# A minibinder against a leaf and longhorn beetle group's SWIM-type domain

The target, a SWIM-type domain-containing protein from Chrysomeloidea, or possibly one domain of it: MILRSLDNKMFQKSVVSDLAVEALREAERTYKMTGILEEHILENLYSFFGDNLLSATELLDKCKLIQYTLQEDTRSVYKIITSKEQCTIYDNINFCHCETFRVDVLEKGESFTCKHVLAVKLGKIMNMATKEVVSGAQMVEFLNEQFISLTES

The starting design, a 93-residue minibinder: DEEKYEKKIEKFEEVIKLMEKLLKKVENKKYKSDLSMLLKAAKKVSEILSEKFEKYKKGEISSKKFRKYLYAAAFFTSPDMKEFLEEIIEDLD

A model of the two together, with the target as the first chain:
Amino acid sequence: MILRSLDNKMFQKSVVSDLAVEALREAERTYKMTGILEEHILENLYSFFGDNLLSATELLDKCKLIQYTLQEDTRSVYKIITSKEQCTIYDNINFCHCETFRVDVLEKGESFTCKHVLAVKLGKIMNMATKEVVSGAQMVEFLNEQFISLTES
Amino acid sequence: DEEKYEKKIEKFEEVIKLMEKLLKKVENKKYKSDLSMLLKAAKKVSEILSEKFEKYKKGEISSKKFRKYLYAAAFFTSPDMKEFLEEIIEDLD
């Protein structure tokens, strides 16, 4: 009985356009075929993500991107590391602790996502992540890092 | 908006209860591993939120600061989290 469908009242509604999701899938497909993100693909992505696309590419140019996973093929946690910041993004969850996500995505509904989530999506497409296998305890610690920073502020 | 915050906390706690029920039933090792990790993180956030909400009600932290903690729970109530849990539910059948 409890297993038929979820009550939508517990969950937020999606703000991400199906067309934006399809644009990312097309970018992935063409990258696998050509090895580059062609201009027309970037122009299409820009139409959905705007300046966040530019910010995401700038972030990828200067960051270390690490994909953490358990030994088996499970969901991943990504870390974006620069000299100035670290950010933790759970794979396939459109969420970030950054102020842009809170204000522009959650509060205003004016953006689909932030540069950090988009950078992870693009980094996955372009195979930019270093993969590391970690323990379950380490994975829980990574997930909690973004929440612990709130308690320290 | 104490009442508004309380309702959002209740929704988050309902998701935790759902995750606990699913964890007892799931047999797929990958889903069980993922769900276990997410539930541990969610329970940690719930403990922090409960503590901070009591401080907010006493006037010890501002509404603006409390909202930052509350937004952490939005990870677990996101539409992508809903999709993940639905995926697990479908696997039970």
């Amino acid at each position: 009985m409890i297993l038929r469908s979820l009550d939508n009242k517990m969950f937020q509604k999606s703000v991400v356009s199906d067309l934006a999701v399809e644009a990312l899938r097309e970018a992935e497909r063409t990258y696998k075929m050509t090895g580059i993100l062609e201009e027309h693909i970037l122009e299409n992505l820009y139409s959905f993500f705007g300046d966040n696309l530019l910010s995401a590419t700038e972030l990828l140019d200067k960051c270390k991107l690490i994909q953490y996973t358990l030994q088996e093929d499970t969901r991943s946690v990504y870390k974006i590391i620069t000299s100035k910041e670290q950010c933790t993004i759970y794979d396939n969850i459109n969420f970030c602790h950054c102020e842009t996500f809170r204000v522009d995505v959650l509060e205003k509904g004016e953006s689909f996502t932030c540069k950090h989530v988009l950078a992870v999506k693009l980094g996955k497409i372009m195979n930019m992540a270093t993969k590391e296998v970690v323990s379950g305890a380490q994975m829980v610690e990574f997930l909690n890092e973004q929440f612990i920073s709130l308690t320290e502020s | 908006d104490e009442e508004k915050y309380e309702k959002k906390i209740e929704k988050f706690e309902e998701v935790i209860k759902l995750m606990e029920k699913l964890l007892k039933k799931v047999e797929n090792k990958k889903y069980k591993s993922d769900l276990s990790m997410l539930l541990k993180a969610a329970k940690k956030v719930s403990e922090i939120l409960s503590e901070k909400f009591e401080k907010y009600k006493k006037g010890e932290i501002s509404s603006k600061k409390f909202r930052k903690y509350l937004y952490a729970a939005a990870f677990f109530t996101s539409p992508d989290m809903k999709e993940f849990l639905e995926e697990i539910i479908e696997d039970l059948d």

The site has three main parts. The target's N-terminal segment, from L3 to S14, meets binder helices 1 and 4 and the end of helix 3. A central region, including R75, Y90, the loop from N92 to C98 and the helix carrying R102, faces binder helices 2 to 4. The target's C-terminal helix, from G136 to T151, lies against binder helices 2 and 3.

All structures and binding outcomes here are computed, not measured. Each round mutates the incumbent, the best binder so far, and is compared with it.

## The central loop and its flanks

Round 1 makes Y71H in binder helix 3, where the tyrosine rests against target R102 and E107 and hydrogen-bonds to the latter. Under Y71H, the interface is predicted to become stronger, and the variant becomes the incumbent. The histidine contacts target F95, H97 and R102 and hydrogen-bonds to the backbone of C96. The smaller ring probably fits closer to the loop, where a backbone group offers a less mobile partner than a glutamate side chain.

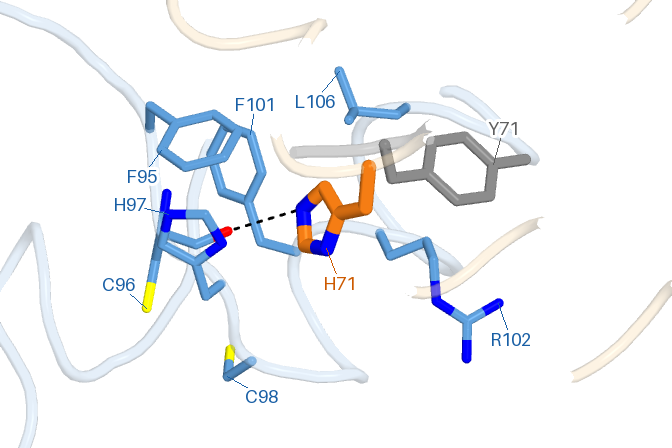
Binder Y71H beside target F95, C96, H97 and R102, with the old side chain gray, the new one orange and target residues blue. Each close-up shows one of several predicted models, with close polar atoms joined by dashes; the discussion ignores those that don't recur across predictions.

Round 2 combines A41K+K68V+H71Q. Binder A41 touches target L143, K68 touches target R102, and H71 holds its new loop contacts. The predicted call is that binding is sharply down. The binder adopts a different pose, with K41 on target F147 and V68 only grazing target R102 and E107. Q71 reaches target F95, R102 and L106 but lacks the C96 bond. That loss may contribute, although the mutations cannot be separated.

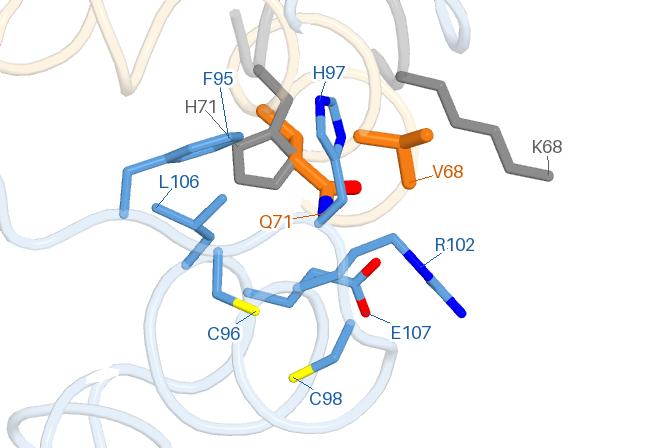
Binder H71Q and K68V near target F95, C96, R102 and E107.

Round 3 tries A41L+K44L+D80E. Binder A41 and K44 meet target L143 and N144 respectively, while D80 lies against target I93 and bonds to the N94 backbone. The computed call: much worse. The binder cannot be placed reliably, so its new contacts are unknown. Crowding at position 41 or an overlong acid at position 80 is conceivable.

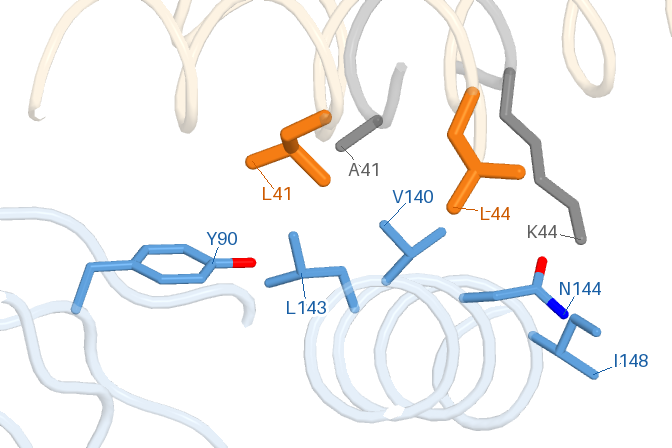
Binder A41L and K44L with target V140, L143 and N144.

Round 4 introduces K68F+T77S+M81I. Binder K68 contacts target R102, T77 hydrogen-bonds to target Q12 through backbone and side chain, and M81 brushes target F11 and I93. The prediction flags this variant as probably far looser than the incumbent. F68 now meets target L150 and T151, and I81 meets target I93. S77 touches target F11 but keeps only the backbone-to-backbone bond with Q12, and binder K11 loses target M10. A thinner network around Q12 is one possible cause.

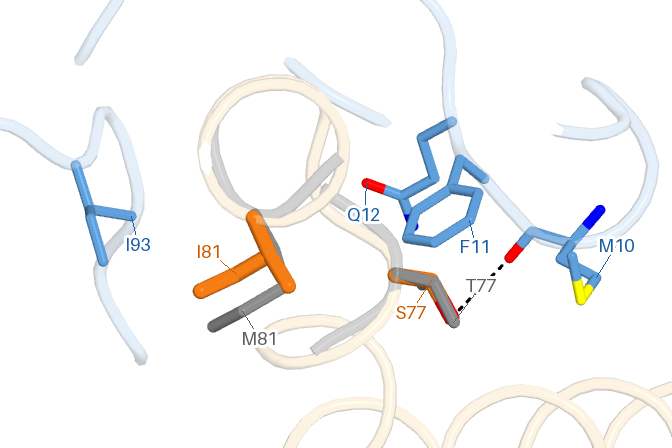
Binder T77S and M81I beside target F11, Q12 and I93.

Round 5 makes D34Y+V45A+K82F. Binder D34 forms a salt bridge with target R75, V45 touches target F147, and K82 lies along target L6 and F11 while bonding to N8. If tested, this variant is expected to come out far behind the incumbent. Y34 and A45 keep their neighbors, but the salt bridge is gone and F82 scarcely reaches target F11. Contacts grow along the target's C-terminal helix, while binder E14 and V15 lose their hold on its N-terminal segment. The aromatic rings seem not to replace the polar bonds they remove.

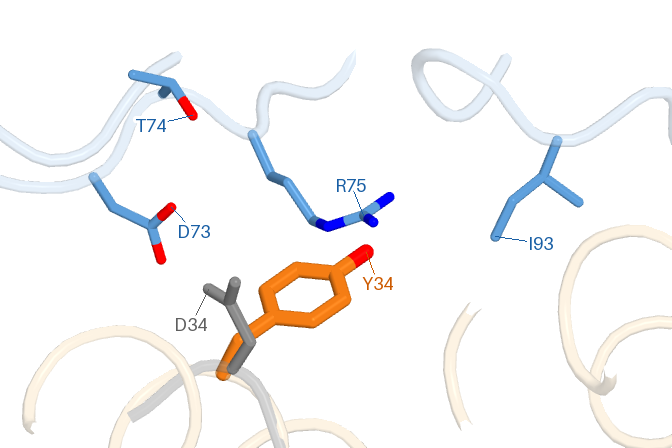
Binder D34Y near target D73, T74 and R75.

## Around binder helix 3

Round 6 places S78H in the loop after helix 3, where the serine only skims target F11, Q12 and I93. This mutation decreases the binder's predicted affinity. The histidine nevertheless contacts target N94 and F95 and bonds to the N94 backbone. These gains do not explain the result, though a bulky residue may strain the short turn.

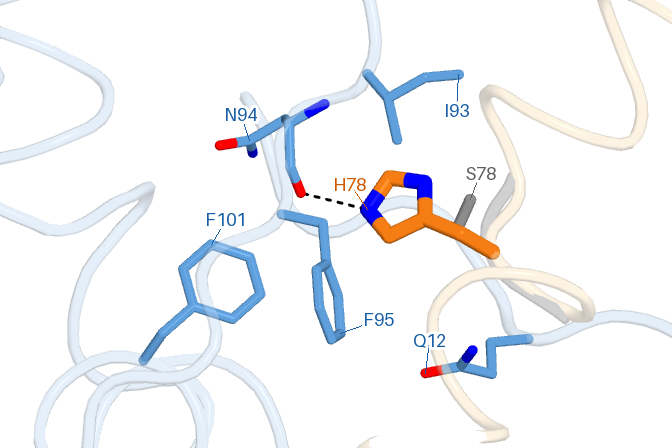
Binder S78H with target I93, N94 and F95.

Round 7 tests A72N, at an alanine facing target F147. Under A72N, the modelled interface becomes neither appreciably stronger nor weaker, and the alanine stays. Asparagine keeps the F147 contact, while binder A41 trades target L143 for F147 and binder K44 gains target I148. There appears to be room at position 72, though an amide earns nothing from it.

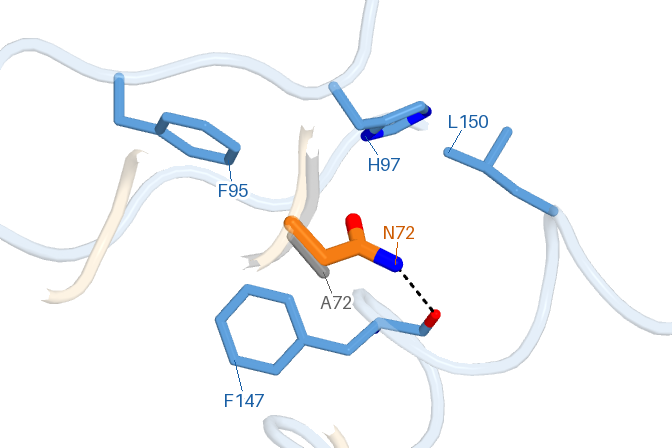
Binder A72N beside target F147 and L150.

Round 8 makes A74I. The alanine sits against target F95, and its backbone bonds to target Q12. Here the computed call is that binding is steeply down. No dependable arrangement of the complex emerges. A branched side chain probably cannot fit where the binder's backbone approaches the target so closely.

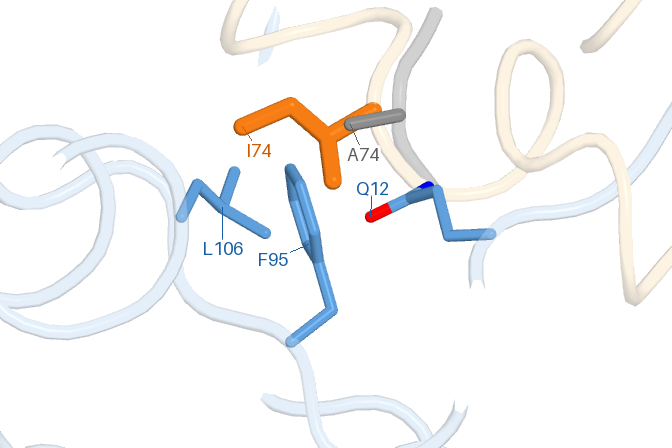
Binder A74I, laid onto the earlier design's pose, with target Q12, F95 and L106.

## The target's N-terminal segment

Round 9 combines K11A+D34S+L85E. Binder K11 touches target M10, D34 pairs with target R75, and L85 rests on target F11. The predicted call: far worse. The pose shifts, A11 and E85 find no lasting partner, and S34 hardly reaches target R75. Binder M81 gains target I93, but binder E14 and V15 disengage from the N-terminal segment. A charge beside the target's F11 ring and the broken salt bridge are both plausible causes.

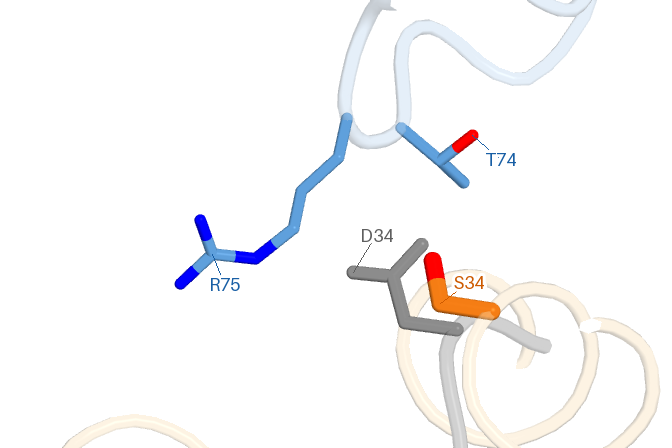
Binder D34S next to target T74 and R75.

Round 10 tries K82L alone, replacing the lysine that touches target L6 and F11 and bonds to N8. It is flagged in the prediction as probably looser than the incumbent. Leucine retains only target F11. Binder L18 and E86 gain target L3, but binder K11, E14 and V15 all lose target M10. Lysine seems to suit this spot by combining a nonpolar stem with a hydrogen-bonding tip, which both leucine and the phenylalanine of round 5 lack.

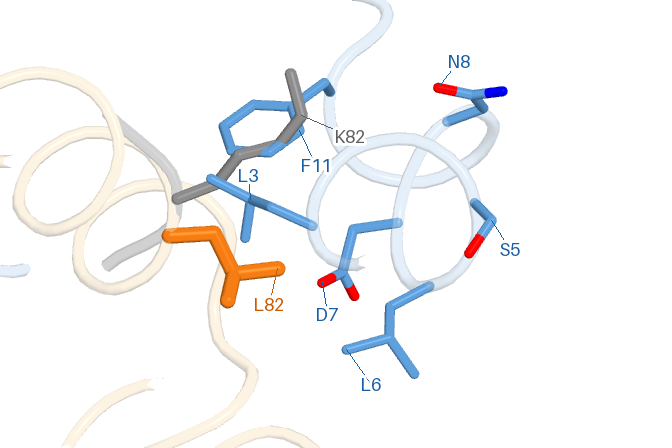
Binder K82L among target L6, N8 and F11.

Round 11 makes L85Q, at the leucine resting on target F11. If tested, it is expected to finish far behind the incumbent. Glutamine makes no persistent target contact, and binder K11, E14 and V15 again lose target M10. Together with L85E, this suggests that nonpolar contact with target F11 holds the neighboring segment against binder helix 1.

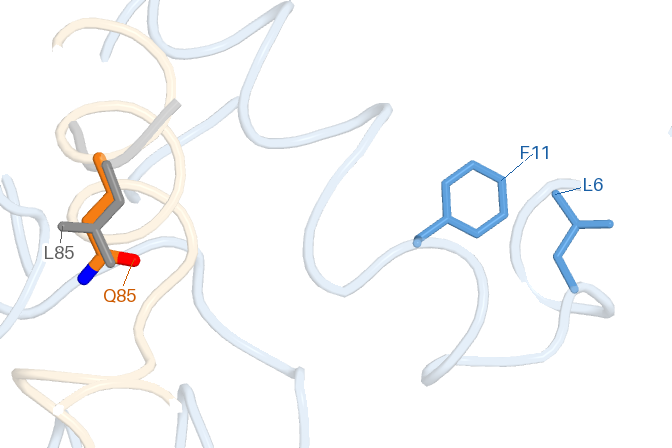
Binder L85Q with target L6 and F11.

Round 12 introduces V45T+F84L+D93E. Binder V45 meets target F147, F84 meets target R75, and the terminal D93 grazes target M1. These mutations leave predicted affinity about unchanged and are not kept. T45 makes only faint contact with target F147, L84 keeps target R75, and E93 brushes target M1 and I2. These positions appear to tolerate modest substitutions, unless opposing effects cancel.

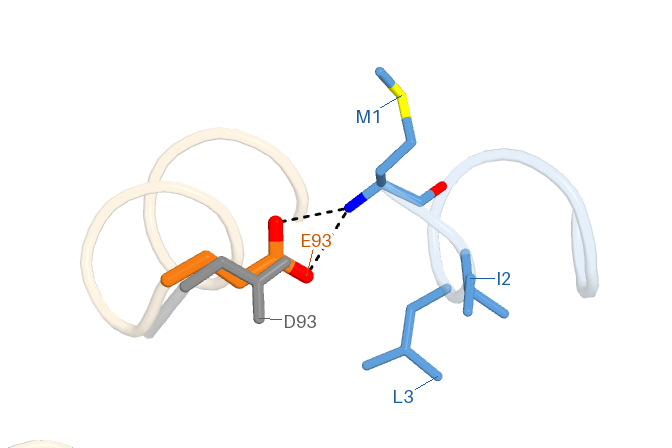
Binder D93E near target M1, I2 and L3.

## The target's C-terminal helix and R75 loop

Round 13 makes K30S+Y69F+A72L, at binder residues touching target T74, T151 and F147 respectively. Under these mutations, the interface is predicted to become stronger, and all three pass into the incumbent. S30 meets target D73, F69 keeps target T151, and L72 spans target F147 and L150. Binder D34 adds target T74 and a bond to the R75 backbone, and binder H71 adds target L106. Leucine may exploit nonpolar space where the similarly sized asparagine brought no gain, but its contribution is not isolated.

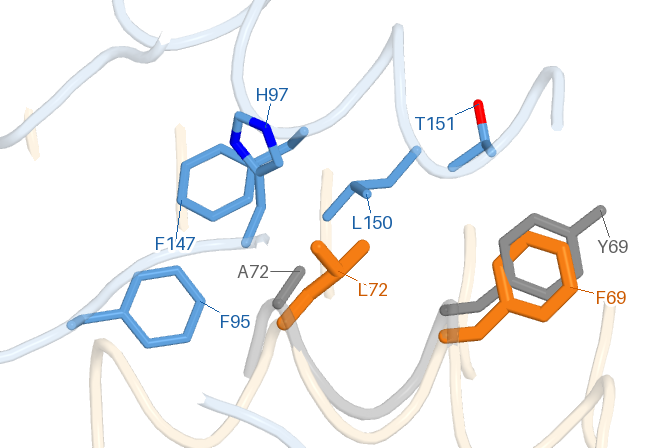
Binder A72L and Y69F beside target F147, L150 and T151.

Round 14 tries F69A+F76P+F84Y, replacing phenylalanines that touch target T151, F147 and R75 respectively. The modelled call is that binding is heavily down. The placement is too uncertain to assign contacts. Proline is a natural suspect, since it may distort helix 3 just before binder T77, but the other mutations could also matter.

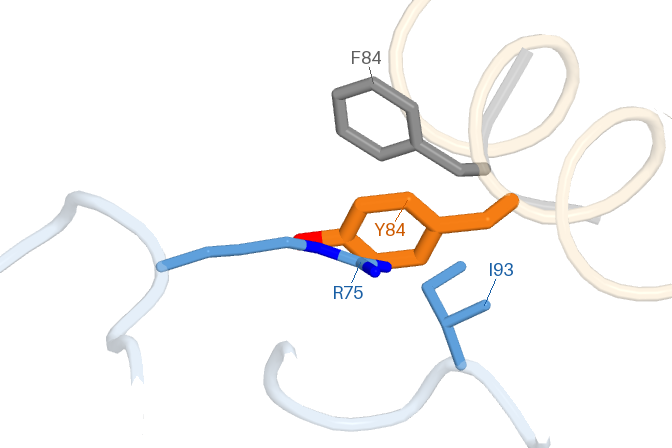
Binder F84Y, laid onto the earlier design's pose, with target R75 and I93.

Round 15 puts M37V+I48F+L49I into helix 2. Binder M37 touches target M139 and V140, I48 touches target T151, and L49 has no regular target partner. The computed call: better, making this the incumbent. V37 keeps the methionine's partners and adds target L70 and G136. F48 stays on target T151, and I49 remains without steady contact. Binder A74 loses touch with target L106, and binder K82 lies less closely against target N8 while keeping its hydrogen bond. Compact valine may seat the helix more snugly, though the credit belongs to the set.

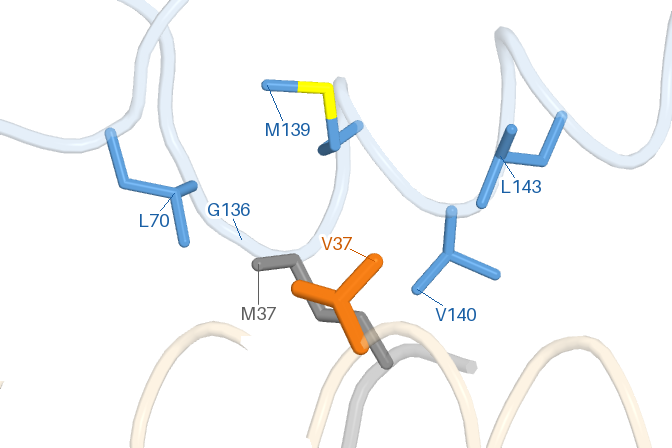
Binder M37V among target L70, G136, M139 and V140.

## Around target M10 and Q12

Round 16 repeats S78H on this incumbent, whose serine still lightly touches target F11, Q12 and I93. The prediction flags it as probably much looser. Histidine again contacts target N94 and F95 and bonds to the N94 backbone, but now binder K11 loses target K9 and M10, and binder V15 loses target M10. The local gain may come at the expense of alignment with the N-terminal segment.

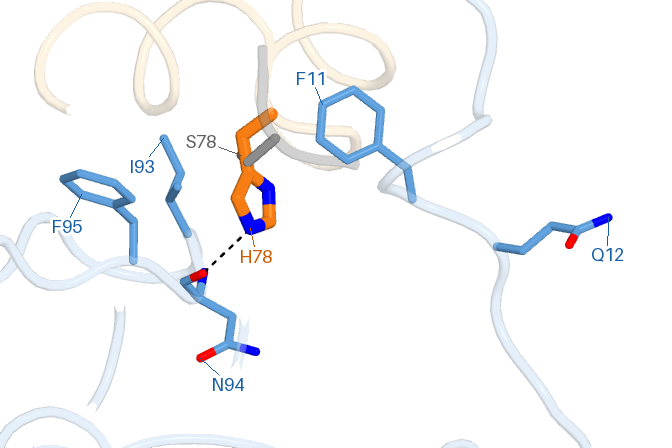
Binder S78H with target F11, Q12, N94 and F95.

Round 17 combines K11W+L18V+F84H. Binder K11 lies against target K9 and M10, L18 against target L6, and F84 against target R75. If tested, the variant is expected to fall far behind the incumbent. It yields no trustworthy binding geometry, so contacts cannot explain the loss or assign it to one mutation.

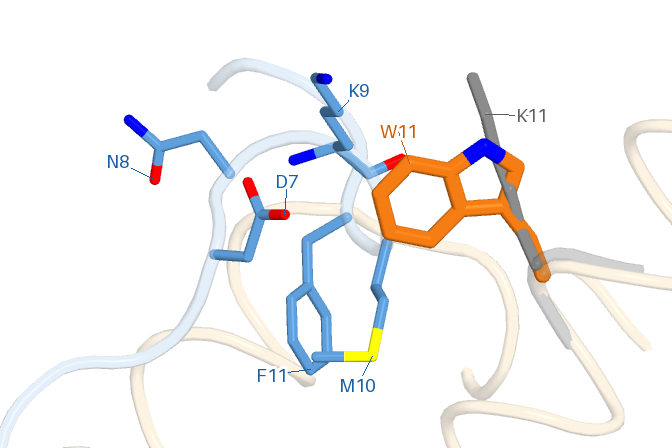
Binder K11W, laid onto the earlier design's pose, near target K9, M10 and F11.

## The whole interface

The best design is the incumbent from round 15, carrying K30S+M37V+I48F+L49I+Y69F+Y71H+A72L. Its interface is modelled with confidence, and it is predicted to bind far better than the start.

Its sequence: DEEKYEKKIEKFEEVIKLMEKLLKKVENKSYKSDLSVLLKAAKKVSEFISEKFEKYKKGEISSKKFRKFLHLAAFFTSPDMKEFLEEIIEDLD

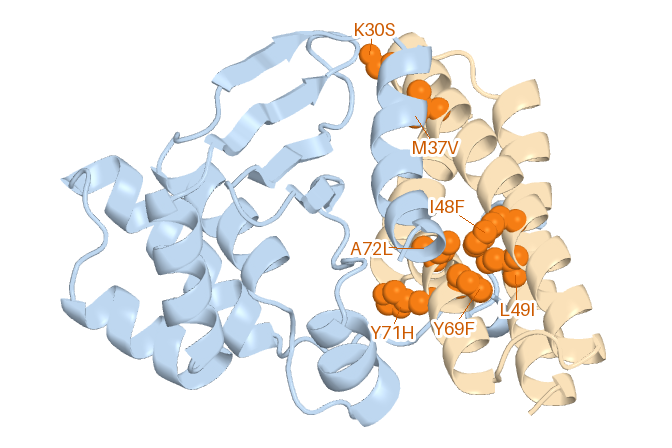
The final complex, with the target pale blue, the binder pale orange and side chains that differ from the start as orange spheres.

At the target's central loop, the predictions favor histidine at binder position 71, bonded to the C96 backbone; this is the only gain traced to a single mutation. Nearby they favor small residues at binder positions 74 and 78. Binder T77 bonded to target Q12, D80 bonded to the target's N94 backbone and D34 beside target R75 also seem worth preserving, although that evidence comes from combined mutations.

At the target's N-terminal segment, they favor nonpolar binder L85 against target F11 and binder K82 reaching target N8, with helix 1 staying on target M10. Along the C-terminal helix, they favor a largely nonpolar binder face of V37, A41, F48, F69, L72 and F76, supported as a group.

The predictions argue against bulk at binder positions 74 and 78, a polar residue at 85, loss of the polar tip at 82, and possibly proline within helix 3. A new local contact is seldom predicted to help when the target's N-terminal segment slips away from binder helix 1.